The target was transcription factor E from the TACK group.

Target sequence: MDDKPSSDDLYKSAVHILATLAESYKGEIARRIIEVIADKGEITDNEISEILGVDESEVRRVIWVLAGEGLITSKRVTSETGWITFYWVLPLDQVDGILLGLYRKIIDRLEKKLEYETSNIFYWCLTEGHDRYTFSEAADNMFKCPLCGKTLMPYDNSRLIAAIKWALSEMKKIMNSYFKEEVIKEDIPESEG

Starting nanobody, numbered sequentially: QVQLQESGGGLVQPGSSLRLSCAASGFTFRRYAMHWVRQAPGKGPEWVSSIGFLSLYTNYATSVKGRFSISRDNPSKTLYLQMNSLRPEDSAVYYCAASRGYLRPDEIDKLDYRGQGTQVTVSS

Predicted starting complex, target first:
């Protein structure tokens, strides 16, 4: 078998998995945001807005969801004058040759998310952008949305659960390939003398 | 030692095509944005094209859009520029360049690495 995964193949696969999960949360815009961050490394919401041609406030709203779900994270940079800029990055931060460790962390997070999604029933008001609530949260507010007062109805999270299960399966396959093929040795990171 | 080695330049007639290559070593190629910059005699450097880590987002100067195509192959650590419908005004030394993060087209002074260049001459 001549088909060894490289560090580059693992990165591409992880990006595809994260983008697919993001699409399950907030649609095509969320997928595109993941892809921009993956393609550019670290980037501001303003720069994402410019590249995608999407309104900056919409980008921020989607980023907030993705960050809350752990699909992206931020890096804070303080200028010499004290000005703070937030750069968005994937949680796949790569220090050469440790992508397997990053895959393990993502698998752990996805397993916890899967448990949360499968062990709860969620409710929402059917209004785009409003939150989901667990059964106990919804019951505590008499099944009324705290934001708009509409009756909370069951939220169908079956597509999200399917996406998480698919992502777990794919990442575990990639991890198993590394144990069998020793691909990591061929991707030894270059040093800066 | 960081090295960017361009090749594929030459003397061609207008309307011809050329494919430039850039072989990279000494840095983690798959994690750098890659760029082509050109410089004609007596002029300052001109940004030509950029490509991200995954080839998902490419960008081109308006003067070459539709004629030039940038690509990269991360396993072989190689950057390419396919130049079609060449014009005399495309004559320049073409440089392969790298940056660690995103650069806007007017930020070519922030490049991390630049090669030695390859000459492209389109005779009128």
């Amino acid at each position: 078998m001549d088909d060894k995964p490289s560090s580059d193949d693992l990165y591409k696969s992880a990006v595809h998995i994260l983008a697919t999960l993001a699409e399950s949360y907030k649609g095509e815009i969320a997928r595109r945001i993941i892809e921009v961050i993956a393609d550019k490394g670290e980037i501001t919401d303003n720069e994402i807005s410019e590249i995608l041609g999407v309104d900056e406030s919409e980008v921020r709203r989607v980023i907030w969801v993705l960050a809350g779900e752990g699909l992206i994270t931020s890096k804070r940079v303080t200028s010499e004058t004290g000005w703070i800029t937030f750069y968005w990055v994937l949680p796949l931060d790569q220090v050469d040759g440790i992508l397997l460790g990053l895959y393990r962390k993502i698998i752990d997070r996805l397993e916890k998310k899967l448990e949360y999604e499968t062990s709860n029933i969620f409710y929402w008001c059917l209004t785009e952008g409003h939150d989901r609530y667990t059964f106990s949260e919804a019951a505590d507010n008499m099944f009324k949305c705290p934001l708009c007062g509409k009756t909370l109805m069951p939220y169908d999270n079956s597509r999200l659960i399917a996406a998480i299960k698919w992502a777990l399966s794919e990442m575990k396959k990639i991890m198993n390939s590394y144990f069998k093929e020793e691909v990591i040795k061929e991707d030894i990171p270059e040093s800066e003398g | 030692q960081v090295q960017l080695q361009e090749s594929g330049g030459g003397l061609v007639q207008p309307g011809s095509s050329l494919r430039l290559s850039c072989a990279a070593s000494g840095f983690t190629f798959r994690r750098y944005a890659m760029h082509w910059v050109r410089q004609a005699p007596g002029k300052g450097p001109e940004w030509v094209s950029s490509i991200g880590f995954l080839s998902l987002y490419t960008n081109y100067a308006t003067s070459v859009k539709g004629r030039f195509s940038i690509s990269r192959d991360n396993p072989s650590k190689t950057l390419y520029l396919q130049m079609n419908s060449l014009r005399p005004e495309d004559s320049a030394v073409y440089y392969c360049a790298a940056s660690r993060g995103y650069l806007r087209p007017d930020e070519i002074d922030k490049l991390d690495y630049r090669g030695q260049g390859t000459q492209v001459t389109v005779s009128s």

All structures and binding effects described here were computed, and none was measured.

## Candidate 1: F27S

With F27S, the nanobody was predicted to bind better than the starting design. Neither phenylalanine nor serine at this CDR1 position made steady contact with the target. In the binder's CDR2, L54 gained packing against target D39, while F53 lost its packing against target D39, K40 and G41. These shifts did not clearly explain the gain. F27S was carried forward.

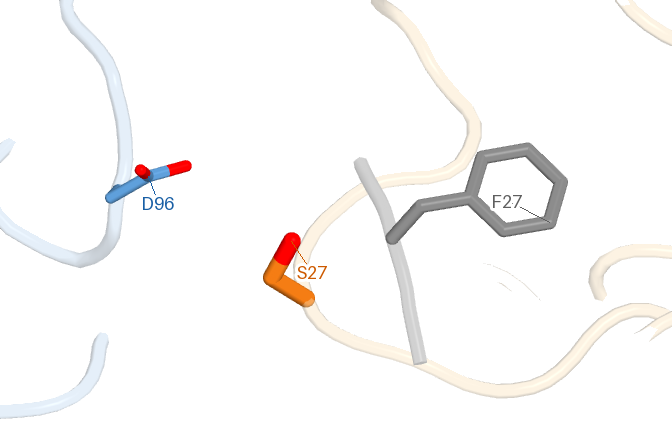
F27S near target D96, with the old binder overlaid on the new pose, the old side chain in gray, the new one in orange and the target in blue. Only one of the repeated predictions is pictured each time, with dashes for its possible hydrogen bonds; the text follows the consensus of the predictions, so the two can differ.

## Candidate 2: R104E

For the R104E variant, computed binding was weaker than that of the best design so far. This CDR3 arginine had formed a hydrogen bond with target N46 and salt bridges with E47 and E50. The glutamate variant could not be placed reliably, but a negative charge would plausibly be repelled by those two acids. R104 stayed.

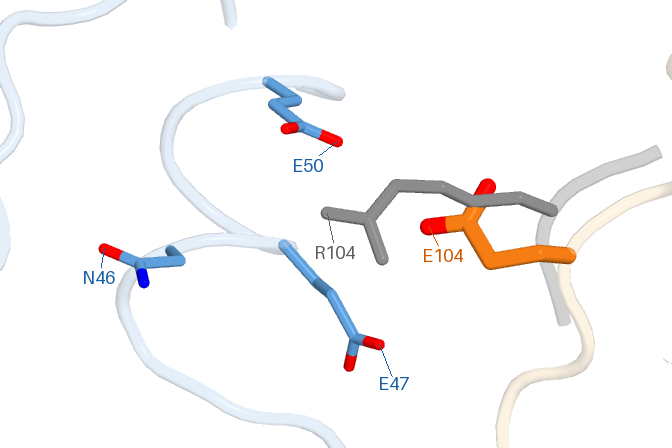
R104E beside target N46, E47 and E50.

## Candidate 3: G101R

The sequence containing G101R was predicted to bind more tightly. Glycine in this CDR3 position had only grazed target K40, G41 and E42. Arginine rested against target E42 and Y87 and hydrogen-bonded to Y87, suggesting that a side chain here reached unused surface. Binder R31 also gained hydrogen bonds to target S7, and binder F53 met target D8. G101R was kept alongside F27S.

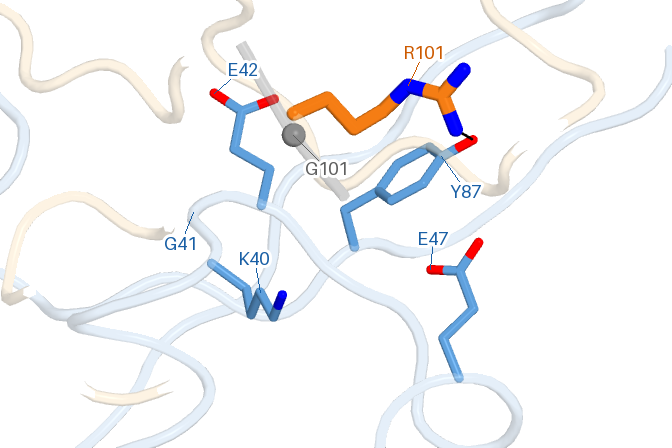
G101R with target K40, G41, E42 and Y87.

## Candidate 4: F53R

Making F53R improved modelled binding. In CDR2, phenylalanine had lain against target D8 and Y11 and shared a backbone hydrogen bond with D39. Arginine kept that bond, packed against target D39 and G41, hydrogen-bonded to Y11 and the backbones of I37 and A38, and formed a salt bridge with D93. The site apparently suited a charged hydrogen-bond donor better than a nonpolar ring. F53R joined F27S and G101R in the best design so far.

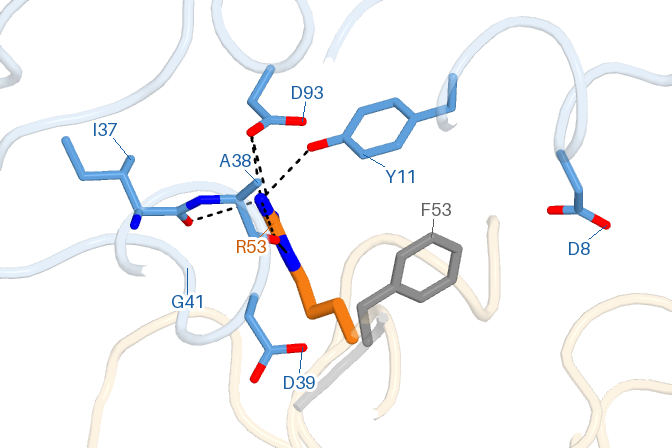
F53R among target Y11, I37, A38, D39 and D93.

## Candidate 5: R31Y

The R31Y variant's predicted binding was on par with that of the best design so far. Arginine in CDR1 had touched target D93 and hydrogen-bonded to its backbone. Tyrosine gave up the bond but lay against both Y11 and D93 of the target, perhaps an even trade. R31 was retained.

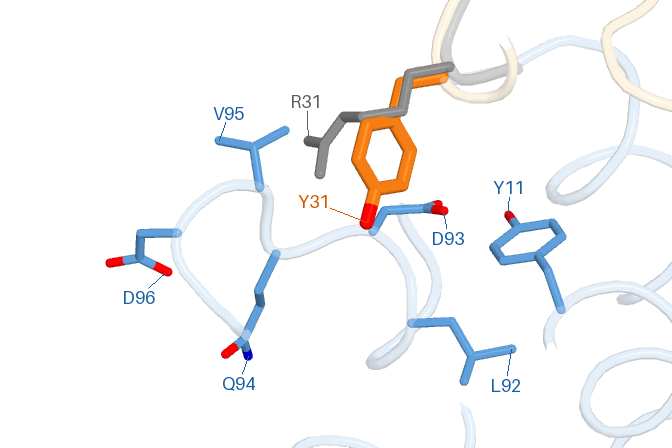
R31Y near target Y11 and D93.

## Candidate 6: R101T

The sequence containing R101T bound about as tightly in the prediction. Threonine covered target E42 and Y87, as arginine did. The earlier gain over glycine therefore probably owed more to having a side chain than to positive charge. R101 remained.

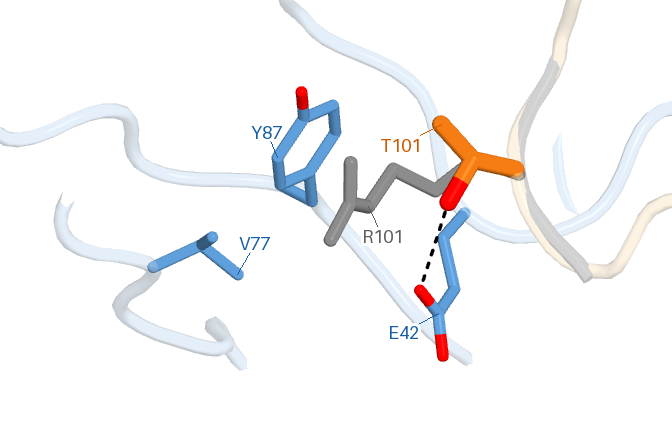
R101T beside target E42, V77 and Y87.

## Candidate 7: S55F

With S55F, binding was predicted to be severely compromised. Both residues at this CDR2 position hydrogen-bonded through their backbone to target D39, and phenylalanine added packing against target V15, E35 and D39. More contact did not help. The ring may have crowded the loop around D39, although the contacts alone did not establish this. S55 stayed.

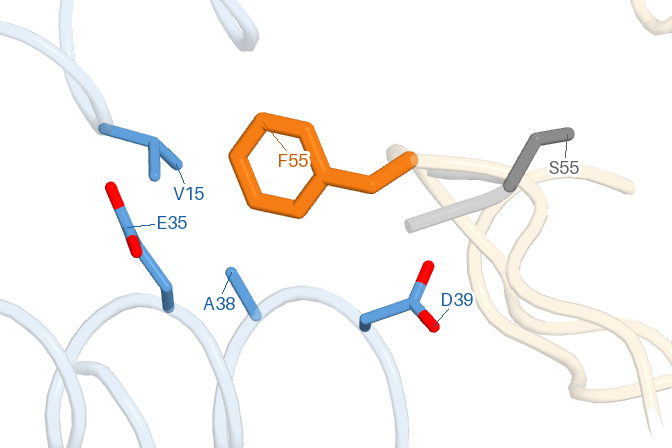
S55F with target V15, E35, A38 and D39.

## Candidate 8: Y102L

For Y102L, computed binding was far weaker than that of the best design so far. The CDR3 tyrosine had spanned target K40, I43, E47 and I51, with a backbone hydrogen bond to E42. Leucine kept most of this and added a backbone bond to K40, but no longer reached I51. Binder R100 also lost its backbone bond to target E42, so the shorter side chain may have unsettled the loop. The substitution was dropped.

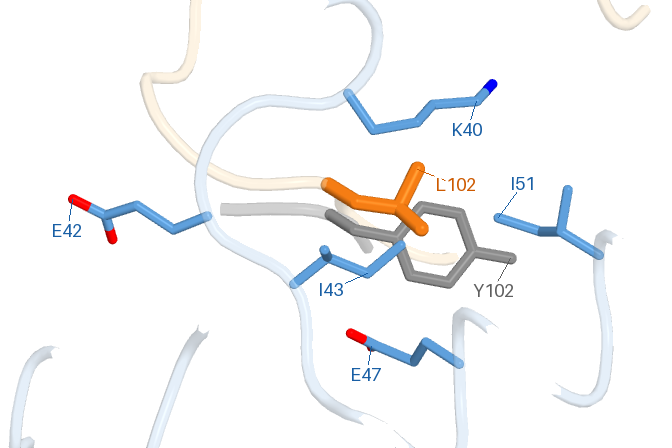
Y102L among target K40, E42, I43, E47 and I51.

## Candidate 9: G52I

The sequence containing G52I was predicted to bind much more loosely. This CDR2 glycine had only brushed target D39, and the variant gave no dependable structure to inspect. Glycine fits tight spaces and allows unusual backbone angles, and either property could have mattered here. G52 was kept.

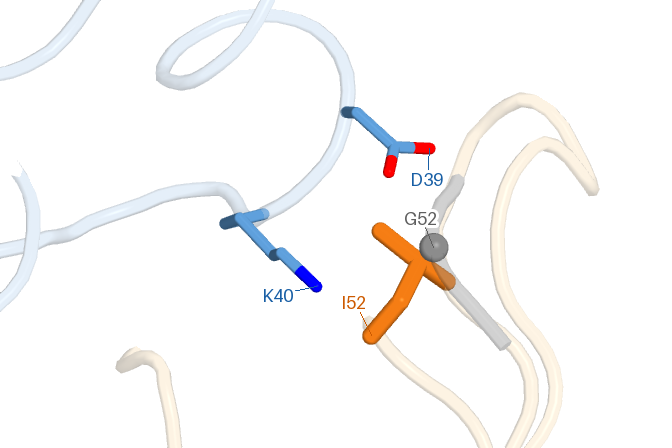
G52I near target D39 and K40.

## Candidate 10: Y102D

Introducing Y102D compromised predicted binding. Aspartate formed a salt bridge with target K40, but lost the packing against E47 and I51 and put a negative charge near E47. The new ion pair apparently could not repay those costs, and tyrosine stayed.

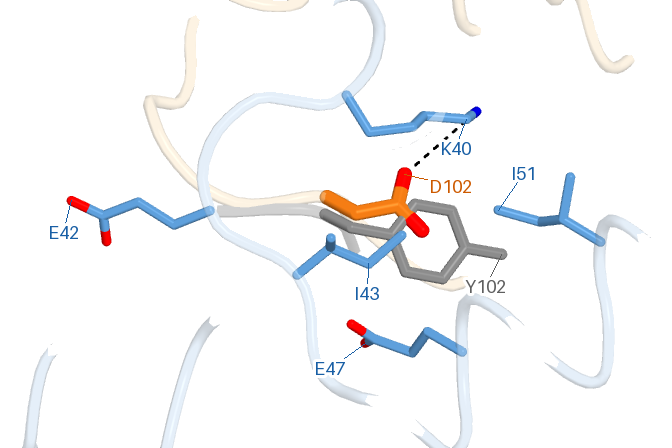
Y102D with target K40, I43, E47 and I51.

## Candidate 11: L54G

The L54G variant roughly matched the best design so far in computed binding. Removing this CDR2 side chain erased its packing against target Y11, V15 and A38, while the backbone hydrogen bond to D39 survived. Either that packing mattered little or new contacts compensated, such as a hydrogen bond from binder framework residue N74 to target D8. L54 remained.

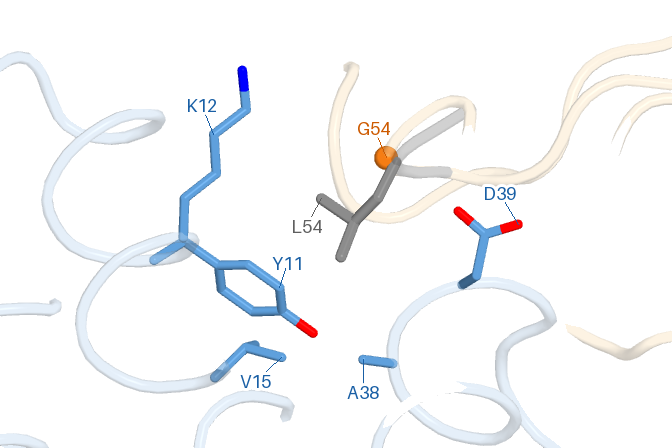
L54G beside target Y11, V15, A38 and D39.

## Candidate 12: R30S

The sequence containing R30S had essentially unchanged predicted affinity. In CDR1, arginine had hydrogen-bonded to target S7 and leaned on Y11 and L99, whereas serine merely skimmed D8. Those arginine contacts thus seemed dispensable. The substitution was not adopted.

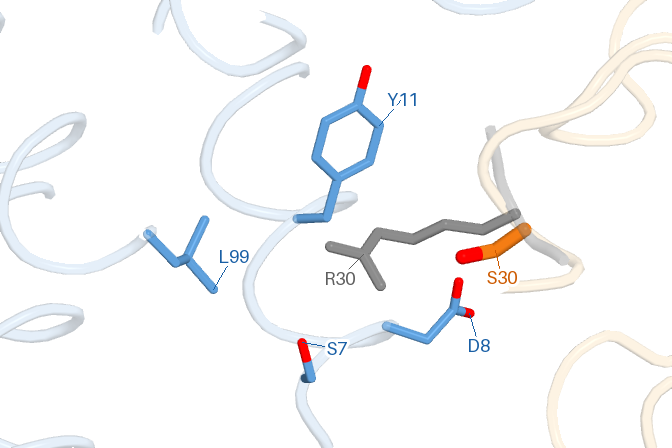
R30S near target S7, D8, Y11 and L99.

## Candidate 13: L56Y

With L56Y, binding was expected to stay about the same. Tyrosine preserved this CDR2 position's backbone hydrogen bond and packing with target D39, and also reached E35, to no evident benefit. L56 stayed.

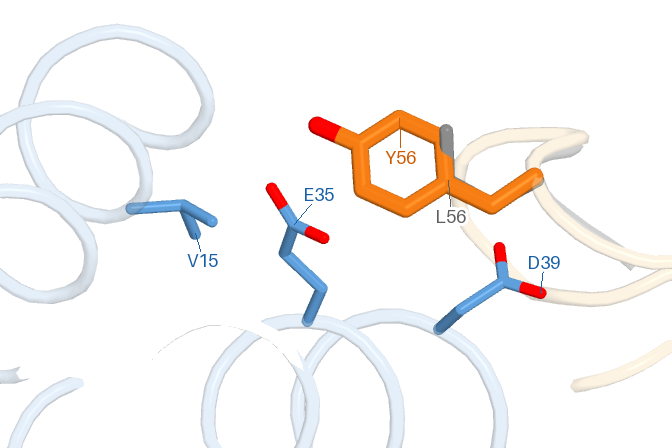
L56Y with target V15, E35 and D39.

## Candidate 14: Y102R

For Y102R, modelled binding was weaker than that of the best design so far. Arginine gained a salt bridge with target E50 but brought positive charge close to K40. It also lost the packing against target K40, I43 and I51 and the backbone bond to E42. As with aspartate, an ion pair seemed a poor exchange for the ring. Y102 was retained.

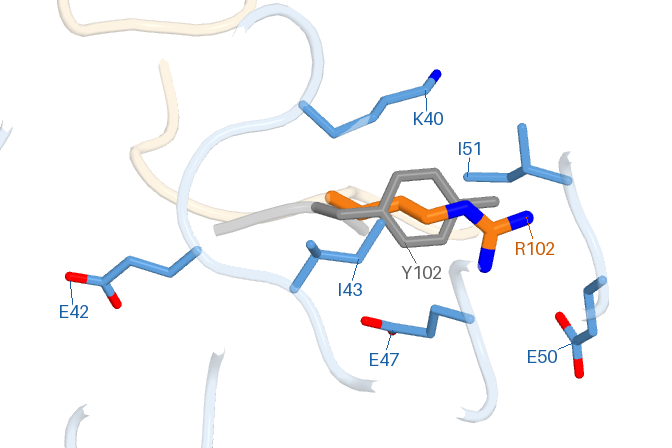
Y102R among target K40, I43, E47, E50 and I51.

## Candidate 15: Y57A

The sequence containing Y57A was computed to bind with similar tightness. Alanine shed the CDR2 tyrosine's packing against target V36, D39, K40 and I51 but kept the backbone hydrogen bond to D39. As at binder position 54, the backbone may have mattered more than the side chain. Y57 remained.

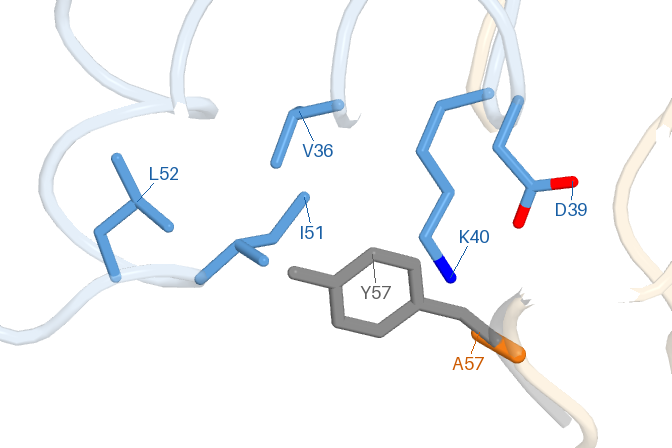
Y57A beside target V36, D39, K40 and I51.

## Candidate 16: L56F

Making L56F left predicted binding about where it was. Like tyrosine, phenylalanine maintained the contacts with target D39 and added E35. A ring here appeared to be tolerated with or without a hydroxyl, and leucine was kept.

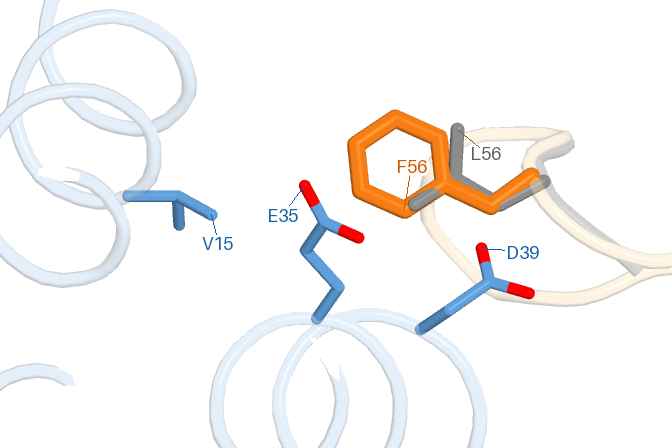
L56F near target V15, E35 and D39.

## Candidate 17: Y102I

The Y102I variant's predicted binding fell below that of the best design so far. Isoleucine still touched target K40, I43, E47 and I51, but the backbone bond to E42 disappeared, as did hydrogen bonds from binder R30, R53 and R104 to target S7, I37 and N46, respectively. Taken together, the substitutions at position 102 suggested that tyrosine's long, flat shape best combined broad packing with the surrounding hydrogen bonds. Y102 stayed.

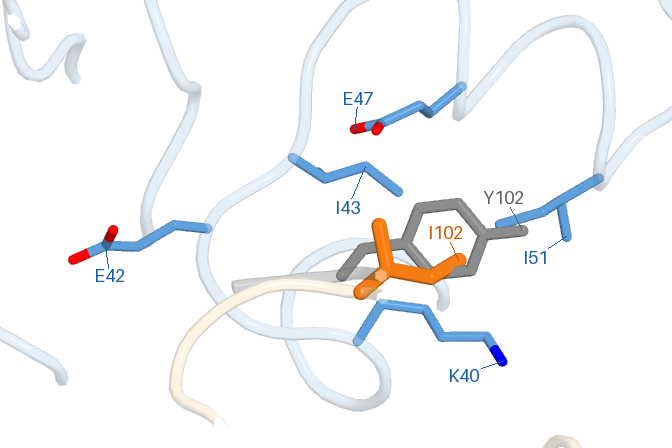
Y102I with target K40, E42, I43, E47 and I51.

## What the predictions favored

The best design overall was candidate 4, carrying F27S+F53R+G101R, and it was predicted to bind far better than the starting nanobody.

Final sequence: QVQLQESGGGLVQPGSSLRLSCAASGSTFRRYAMHWVRQAPGKGPEWVSSIGRLSLYTNYATSVKGRFSISRDNPSKTLYLQMNSLRPEDSAVYYCAASRRYLRPDEIDKLDYRGQGTQVTVSS

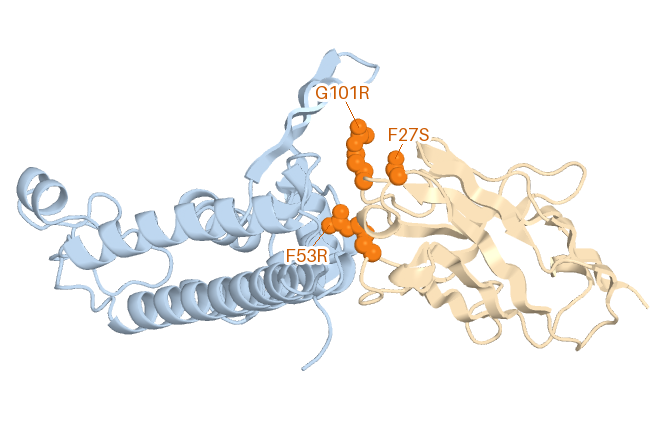
The final complex, with the target in pale blue, the binder in pale orange and the side chains that differ from the start as orange spheres.

The predictions favored a CDR2 whose backbone, from positions 53 to 57, hydrogen-bonded to target D39, with arginine at 53 reaching target Y11 and D93. In CDR3 they favored a side chain at 101 that covered target E42 and Y87 (arginine or threonine), tyrosine at 102 across target K40, I43, E47 and I51, and a positive arginine at 104 facing target E47 and E50. Serine was preferred to phenylalanine at binder position 27, for no clear structural reason.

Binder positions 30, 31, 54, 56 and 57 tolerated the substitutions tried, each made singly. The predictions argued against bulky replacements for the binder's G52 and S55, aliphatic or charged replacements for Y102, and a negative charge at position 104.